Substitutions in a nanobody designed against lipoprotein LppJ

The target is lipoprotein LppJ from Mycobacteriaceae: MTSAPPPPPGWELEPLIPTSQQQAQDTVIGYLTRTVEALPAGTRLDATRYRVGNGNRSCDDLPTGSDKPEMMFTDVRQVLLPEGADAAGVISEVGDIWRSWGWHVFERDDFPRPNQFGYGPDGYRLQIESSTPPGHPPTISGISPCFPGSVASDDVAVPTVIPST

The starting nanobody, numbered sequentially rather than by an antibody scheme, is: EVQLVESGGGVVQPGGSLRLSCAASGFSLSNAAMYWYRQAAGIERELIASINTGGGTEYVDSVKGRFTISRDNSENTMYLQMNSLRAEDTGLYYCAALYFDKGTLPIYEYWGQGTLVTVSS

A model of the two together, with the target as the first chain:
């Protein structure tokens, strides 16, 4: 599975470039919230183990000296399932949720464990994979499109747990 | 091929010091958030220290002021300086990385195999 499946009919990539840090974060958190709301009651997305890893990343591998690099916002969380839930089945279920949104969804073969990657027509991305080490909760991530570094900020908080209530 | 290899573990008396290293190959630490976890017998791995791509650090309360996470990008290595060690610090210490590929490529999670720290009373 080295290439993505063809997108659904009528699917077209029209990126919605964030115009503020808050917009990038709210949109990522919104997609993660929508995902967890479609999972069994009691499921939570917990950023505690990944908090320092969440935030902005440069979109360039080797930033040029005078240019402020474009940034992407990332948010990585553990998927905490209620007692008795099927942890192995949740990866496939999440992929189906994202397909139901009309997103372009596929499994990557450069990941050695169950995974799903969702690509939104607005340029946002989600991914989920089973954990390493075995027995730990799956890891889910949301990723914004690249946006101008001039509107990026490091000090905009996100909830530690989704849903927060 | 990506690898994280921990070293520097050993046996130390209470109050002693150890410096752990986590050598990375196959990716640049400058594009990763890096983490130290520890695991005591019969307990799940717990996060103890982390450092983001910009150098910002976080610590759990039980190690704050005693442990210092740092990185040396020229050696592609992360460190954990552990001072004032206590018996409860005994455990298997793991490094982990979240590597952020640019553009549309995925986020990767890597783990080391662990290095044992024993603080004998």
């Amino acid at each position: 599975m080295t290439s993505a499946p063809p997108p659904p009919p009528g699917w077209e990539l029209e990126p919605l470039i964030p115009t503020s840090q808050q917009q990038a974060q709210d949109t990522v958190i919104g997609y993660l919230t929508r995902t967890v709301e479609a999972l069994p009651a009691g499921t939570r997305l917990d950023a505690t183990r990944y908090r320092v890893g969440n935030g902005n990343r440069s979109c360039d591998d080797l930033p040029t000296g005078s240019d402020k690099p474009e940034m992407m916002f990332t948010d990585v969380r553990q998927v905490l399932l209620p007692e008795g839930a099927d942890a192995a089945g949740v990866i496939s279920e999440v992929g189906d949720i994202w397909r139901s949104w009309g997103w372009h969804v596929f499994e990557r073969d450069d990941f050695p464990r169950p995974n799903q990657f969702g690509y939104g027509p607005d340029g946002y991305r989600l991914q989920i994979e089973s954990s390493t080490p075995p027995g730990h909760p799956p890891t889910i991530s949301g990723i914004s499109p690249c946006f101008p570094g001039s509107v990026a900020s490091d000090d905009v908080a996100v909830p530690t747990v989704i849903p927060s209530t | 091929e990506v690898q994280l290899v921990e070293s520097g573990g050993g046996v130390v008396q209470p109050g002693g010091s150890l410096r752990l290293s986590c050598a990375a190959s196959g990716f640049s630490l400058s594009n990763a958030a890096m983490y130290w976890y520890r695991q005591a017998a019969g307990i799940e791995r717990e996060l103890i220290a982390s450092i983001n791509t910009g150098g910002g650090t976080e610590y759990v309360d039980s190690v704050k002021g005693r442990f210092t996470i740092s990185r040396d990008n020229s050696e592609n290595t992360m460190y954990l300086q552990m001072n004032s060690l206590r018996a409860e610090d005994t455990g298997l210490y793991y490094c982990a990385a979240l590597y952020f590929d640019k553009g549309t490529l995925p986020i990767y999670e890597y783990w080391g195999q662990g290095t044992l720290v024993t603080v004998s009373s």

All structures and outcomes described here are computed predictions, and none rests on measurement.

The predicted outcome for Y35W+L105I, relative to the starting design, is a loss, so the start remains the parent sequence. Binder Tyr35, in CDR1, rests against target Tyr50 and hydrogen-bonds to the Gly53 backbone, while the backbone of CDR3 Leu105 bonds to target Arg125. The variant cannot be placed reliably on the target, and neither substitution can be blamed individually.

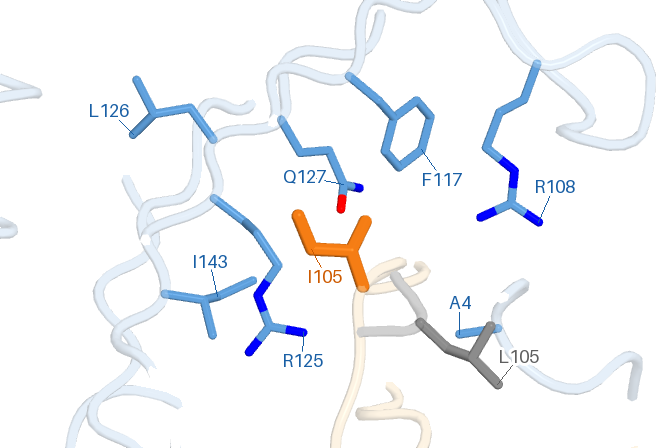
L105I near target Arg108, Phe117 and Arg125, with the old side chain gray, the new one orange and target residues blue. These views use one predicted model apiece and draw its polar contacts as dashes; the description keeps to bonds found in a majority of the models.

The K102V+G103R variant is predicted to perform on a par with the parent sequence and is not retained. In CDR3, Lys102 gives up a salt bridge to target Asp61 and a hydrogen bond to the Asp60 backbone, while the new Arg103 only grazes Asp61. Val102 instead meets target Met72, a nonpolar contact that may offset the lost polar ones.

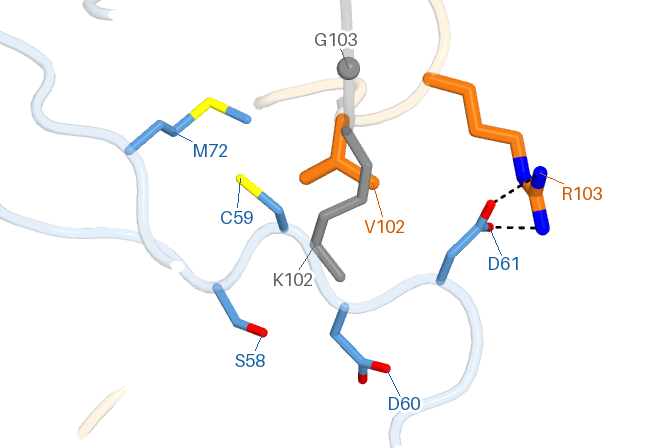
K102V+G103R beside target Asp60, Asp61 and Met72.

G56R+L105Y yields a better predicted binder and becomes the parent sequence. In CDR2, Arg56 lies against target Val52, which glycine scarcely reached. Tyr105 loses the backbone bond to target Arg125, but elsewhere binder Tyr37 gains a hydrogen bond and Glu109 a salt bridge, both with target Arg49. Fuller coverage of Val52 may help, although the two substitutions are not separated.

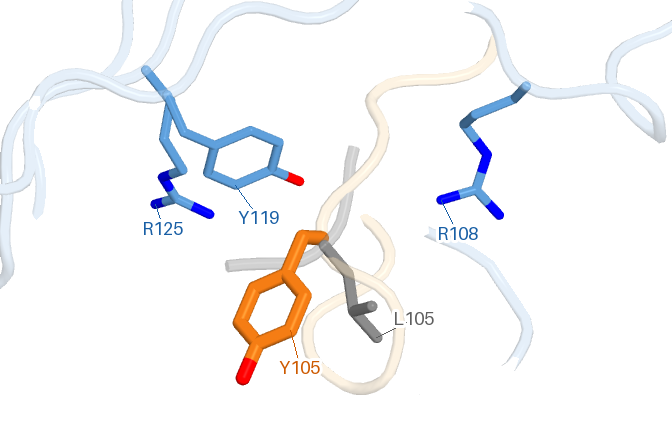
L105Y with target Arg108, Tyr119 and Arg125.

In a word, the prediction for L29I is better, and the substitution is carried forward. Neither leucine nor isoleucine at this CDR1 position holds a steady contact with LppJ. Binder Tyr105 now settles against target Met72 and Arg125, which suggests an indirect effect, though the contacts do not reveal its mechanism.

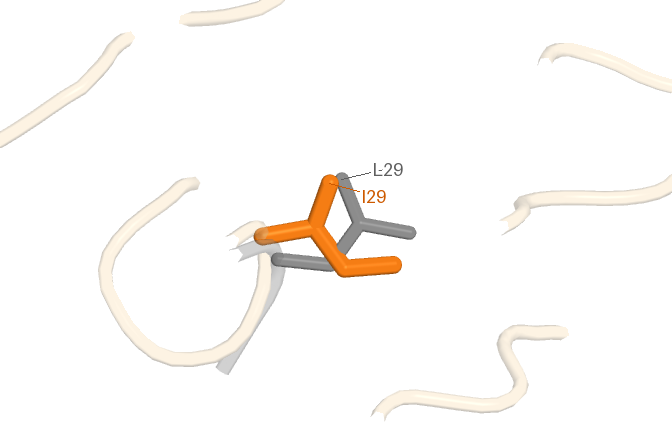
L29I, with no target residue close enough to be drawn.

For Y108F, the computed result is a loss against the parent sequence, which stands. Both rings at this CDR3 position lie against target Phe111. The deleted hydroxyl bonds to target Asp110 in the starting design, but that bond is absent from the current parent, so the contacts leave the loss unexplained.

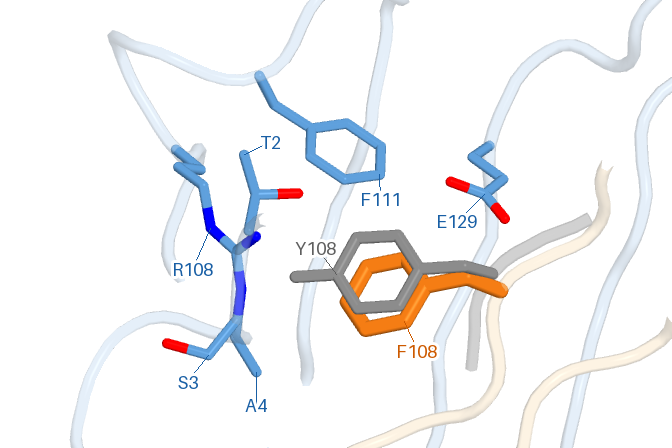
Y108F near target Arg108, Phe111 and Glu129.

The T53I+I107T variant is predicted to perform far worse than the parent sequence and is set aside. Ile53, in CDR2, makes fuller contact with target Arg57 than threonine does. In CDR3, Thr107 keeps the backbone bond to target Gln127 and adds another hydrogen bond to it, but loses isoleucine's packing against Ile143. Binder Leu98 also parts from target Tyr50. Lost hydrophobic contact is a plausible cause, though neither substitution is tested alone.

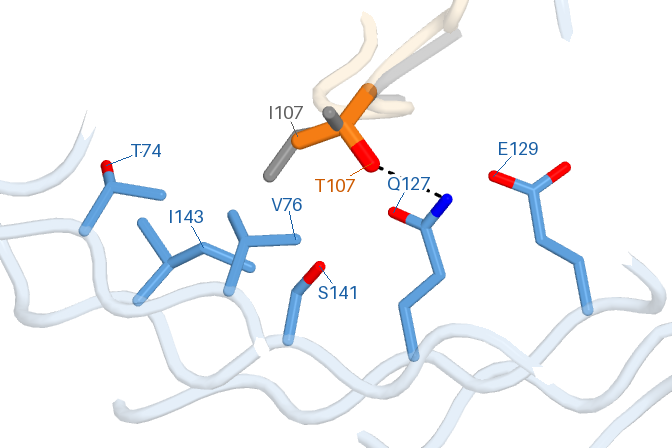
I107T among target Val76, Gln127 and Ile143.

With T53E, the nanobody is expected to bind better than the parent sequence, and this variant replaces it. Threonine only brushes target Arg57, whereas the longer, negatively charged glutamate forms a salt bridge with it. No other contact changes, so charge pairing is the likely source of the gain.

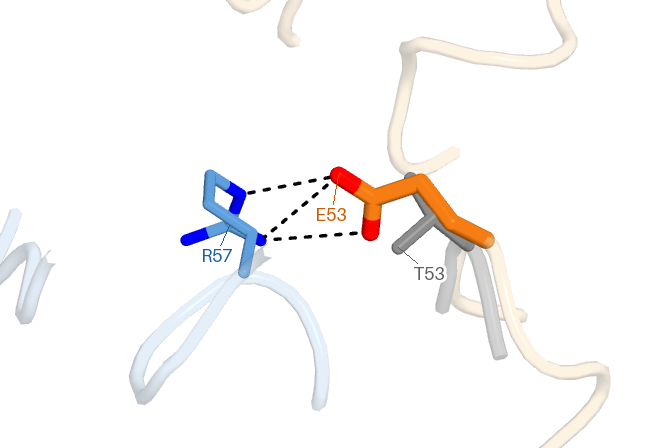
T53E beside target Arg57.

N31I is, in short, predicted to be worse, and Asn31 stays. This CDR1 amide hydrogen-bonds to target Asp61. Isoleucine has no side-chain donor and hardly reaches the aspartate, suggesting that the acidic loop favors a polar partner here.

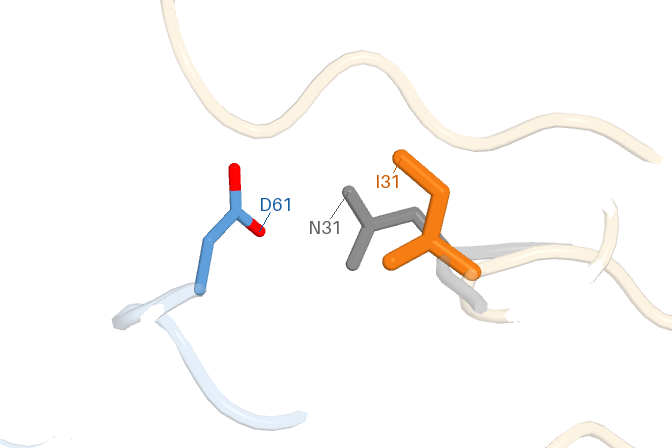
N31I beside target Asp61.

The modelled outcome for F100I is neither gain nor loss, and the parent sequence is kept. In CDR3, Phe100 lies against target Arg57 and Thr74, while isoleucine contacts Arg57 and Met72. Binder Ile107 takes up contact with Thr74, but Lys102 loses its salt bridge to target Asp61. These shifts may balance, and the aromatic ring appears dispensable.

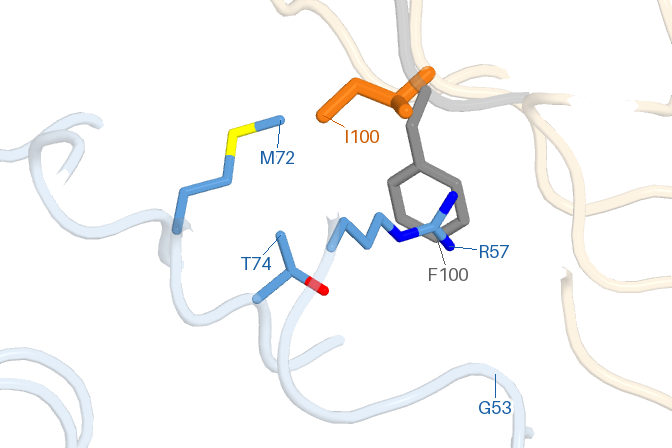
F100I with target Arg57, Met72 and Thr74.

The R56H variant performs about as well as the parent sequence in the predictions and is not adopted. Histidine makes only marginal contact with target Val52, against which arginine packs. That this costs so little cautions against crediting the earlier G56R+L105Y gain to Val52 packing alone.

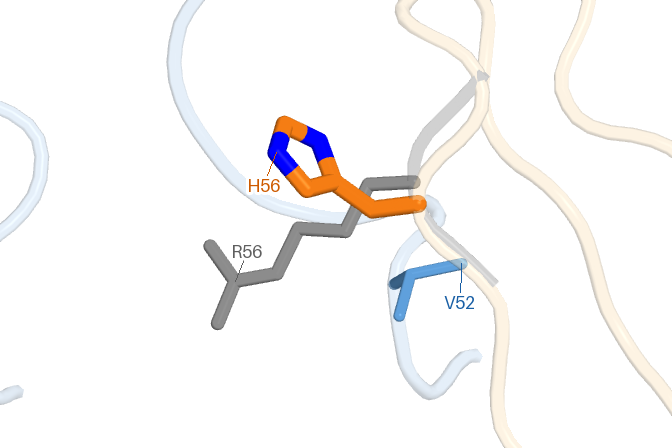
R56H beside target Val52.

F100Q gives a binder expected to match the parent sequence, which again stays. Glutamine hydrogen-bonds to target Arg57 and Thr74, the residues that phenylalanine rests on, and also packs against Arg57 and Met72. The backbone of binder Leu98 gains a bond to Arg57. Aromatic, aliphatic and amide side chains thus all seem acceptable, perhaps because this patch offers both polar and nonpolar partners.

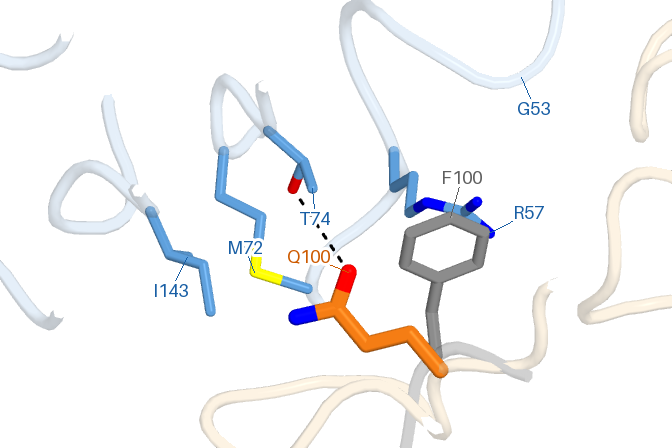
F100Q with target Arg57, Met72 and Thr74.

The prediction for P106R+Y108Q is best summarized as neutral, and neither substitution is kept. Where Pro106 only skims target Gln127, arginine forms a salt bridge with Glu129, bonds to the Thr2 backbone and contacts Ala4 and Phe117, though it approaches the like-charged Arg113. Gln108 loses tyrosine's packing against target Arg108, and binder Glu109 loses its bond to target Thr139. Gains and losses may cancel.

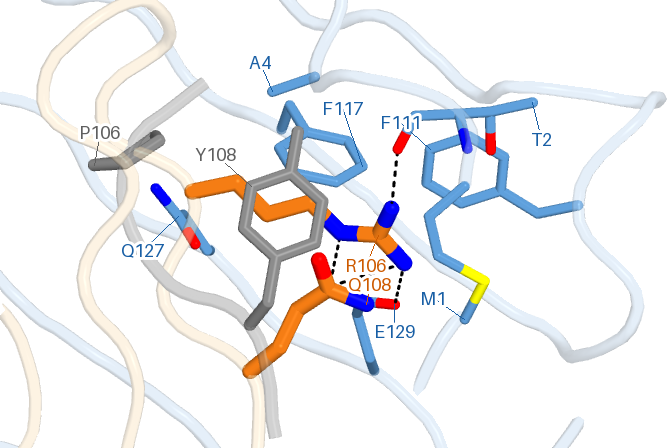
P106R+Y108Q near target Thr2, Ala4, Phe117 and Glu129.

For Y35N, the predicted outcome is a loss, leaving the parent sequence in place. Tyr35 packs against target Tyr50 and, in this parent, bonds to its backbone, whereas the shorter asparagine holds no stable contact. Binder Leu98 also loses contact with target Val76. Polarity without the reach of the ring appears insufficient.

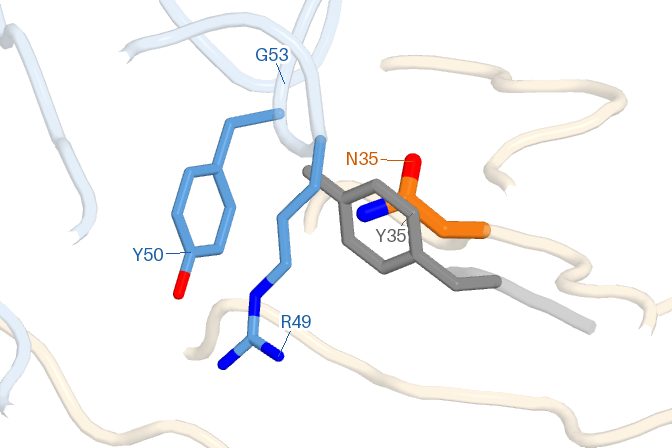
Y35N with target Arg49, Tyr50 and Gly53.

The R56S+L98R variant is computed to perform far worse than the parent sequence and is discarded. Ser56 retains little contact with target Val52, while Arg98, in CDR3, lies against target Tyr50 and Val76 just as leucine does. Because R56H loosens the Val52 contact without evident cost, an unpaired charge on the hydrophobic patch is the likelier cause, although L98R is not isolated.

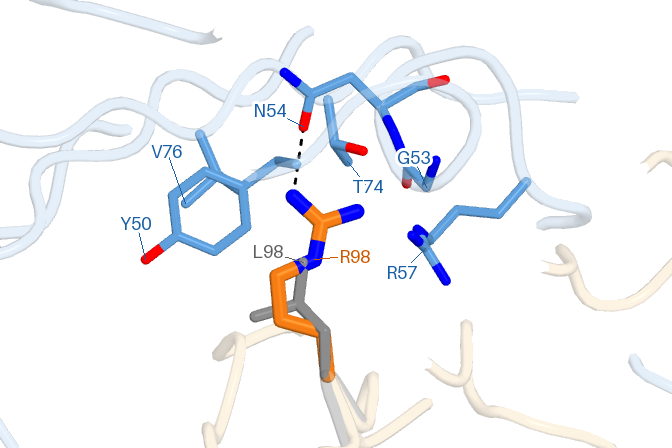
L98R among target Tyr50, Arg57 and Val76.

I107P makes a far poorer predicted binder than the parent sequence and is not retained. Proline touches target Val76 and Ser141 but loses both the backbone bond to Gln127 and the packing against Ile143. It lacks an amide hydrogen and constrains the loop, either of which could contribute. Lost Ile143 contact is a feature shared with the Thr107 variant.

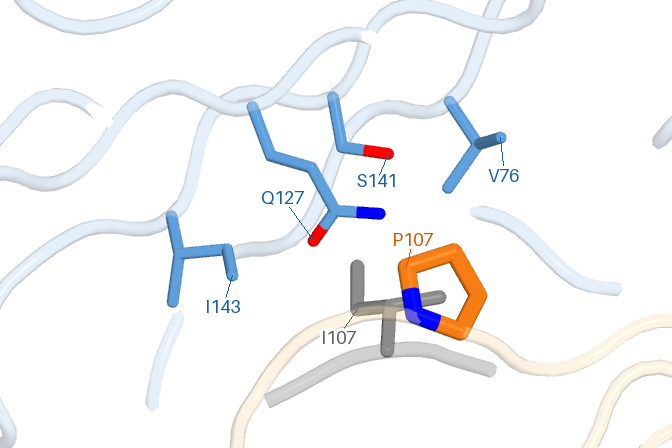
I107P with target Val76, Gln127, Ser141 and Ile143.

T104H+E109R is, in brief, predicted to be far worse, and the parent sequence stands. In CDR3, Thr104 has no steady contact, while histidine reaches target Ser3. Arg109 bonds to target Thr139, as glutamate does, and adds bonds to Tyr50 and Ser131, but binder Lys102 loses its salt bridge to target Asp61. Charge reversal near target Arg49 may outweigh the added contacts, though the cause remains uncertain.

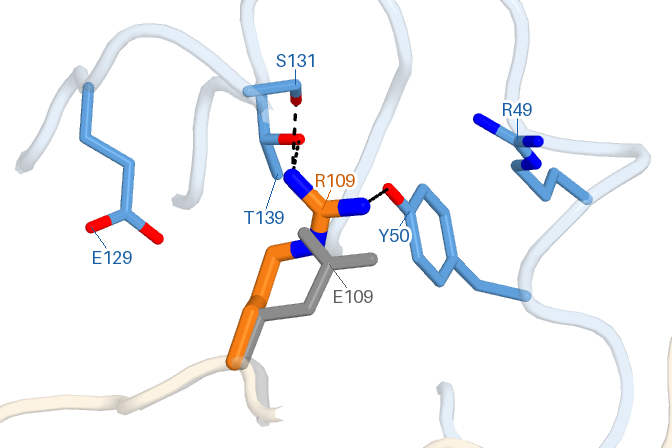
E109R among target Arg49, Tyr50, Ser131 and Thr139.

The best design overall carries L29I+T53E+G56R+L105Y and is predicted, with a confidently modelled interface, to bind far better than the start: EVQLVESGGGVVQPGGSLRLSCAASGFSISNAAMYWYRQAAGIERELIASINEGGRTEYVDSVKGRFTISRDNSENTMYLQMNSLRAEDTGLYYCAALYFDKGTYPIYEYWGQGTLVTVSS

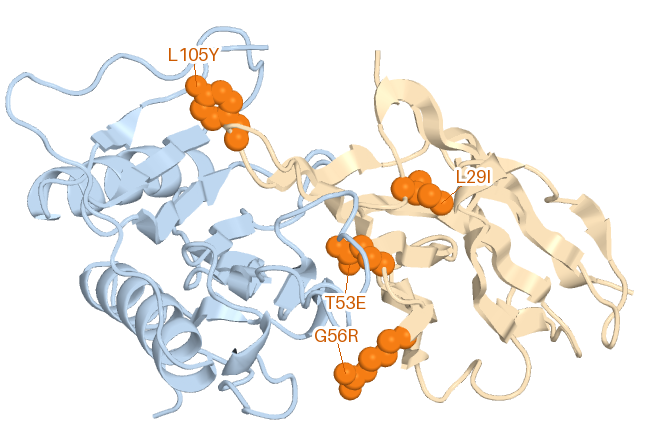
The final complex, with the target pale blue, the binder pale orange and side chains that differ from the start as orange spheres.

The predictions favor a binder that covers the nonpolar surface of LppJ with uncharged side chains: Tyr35 against target Tyr50, Leu98 against Tyr50 and Val76, and Ile107 against Ile143, with its backbone free to bond to Gln127. Around these, CDR2 covers target Val52, framework Tyr37 and Leu47 meet target Arg49, and framework Trp111 lies on the target loop at Pro133.

Polar target residues favor complementary partners, most clearly an acid at binder position 53 for Arg57 and a hydrogen-bond donor at 31 for Asp61. The best design also pairs Lys102 with target Asp61 and Glu109 with target Thr139. In the binder, isoleucine is preferred to leucine at 29 and tyrosine to phenylalanine at 108, for unclear reasons, while Arg56 and Tyr105 are supported only as a pair. Position 100 tolerates varied chemistry, and 56 accepts histidine. The predictions argue against a short polar residue at 35 and proline at 107 and, less certainly because they come with other substitutions, against tryptophan at 35, threonine at 107 and arginine at 98 or 109.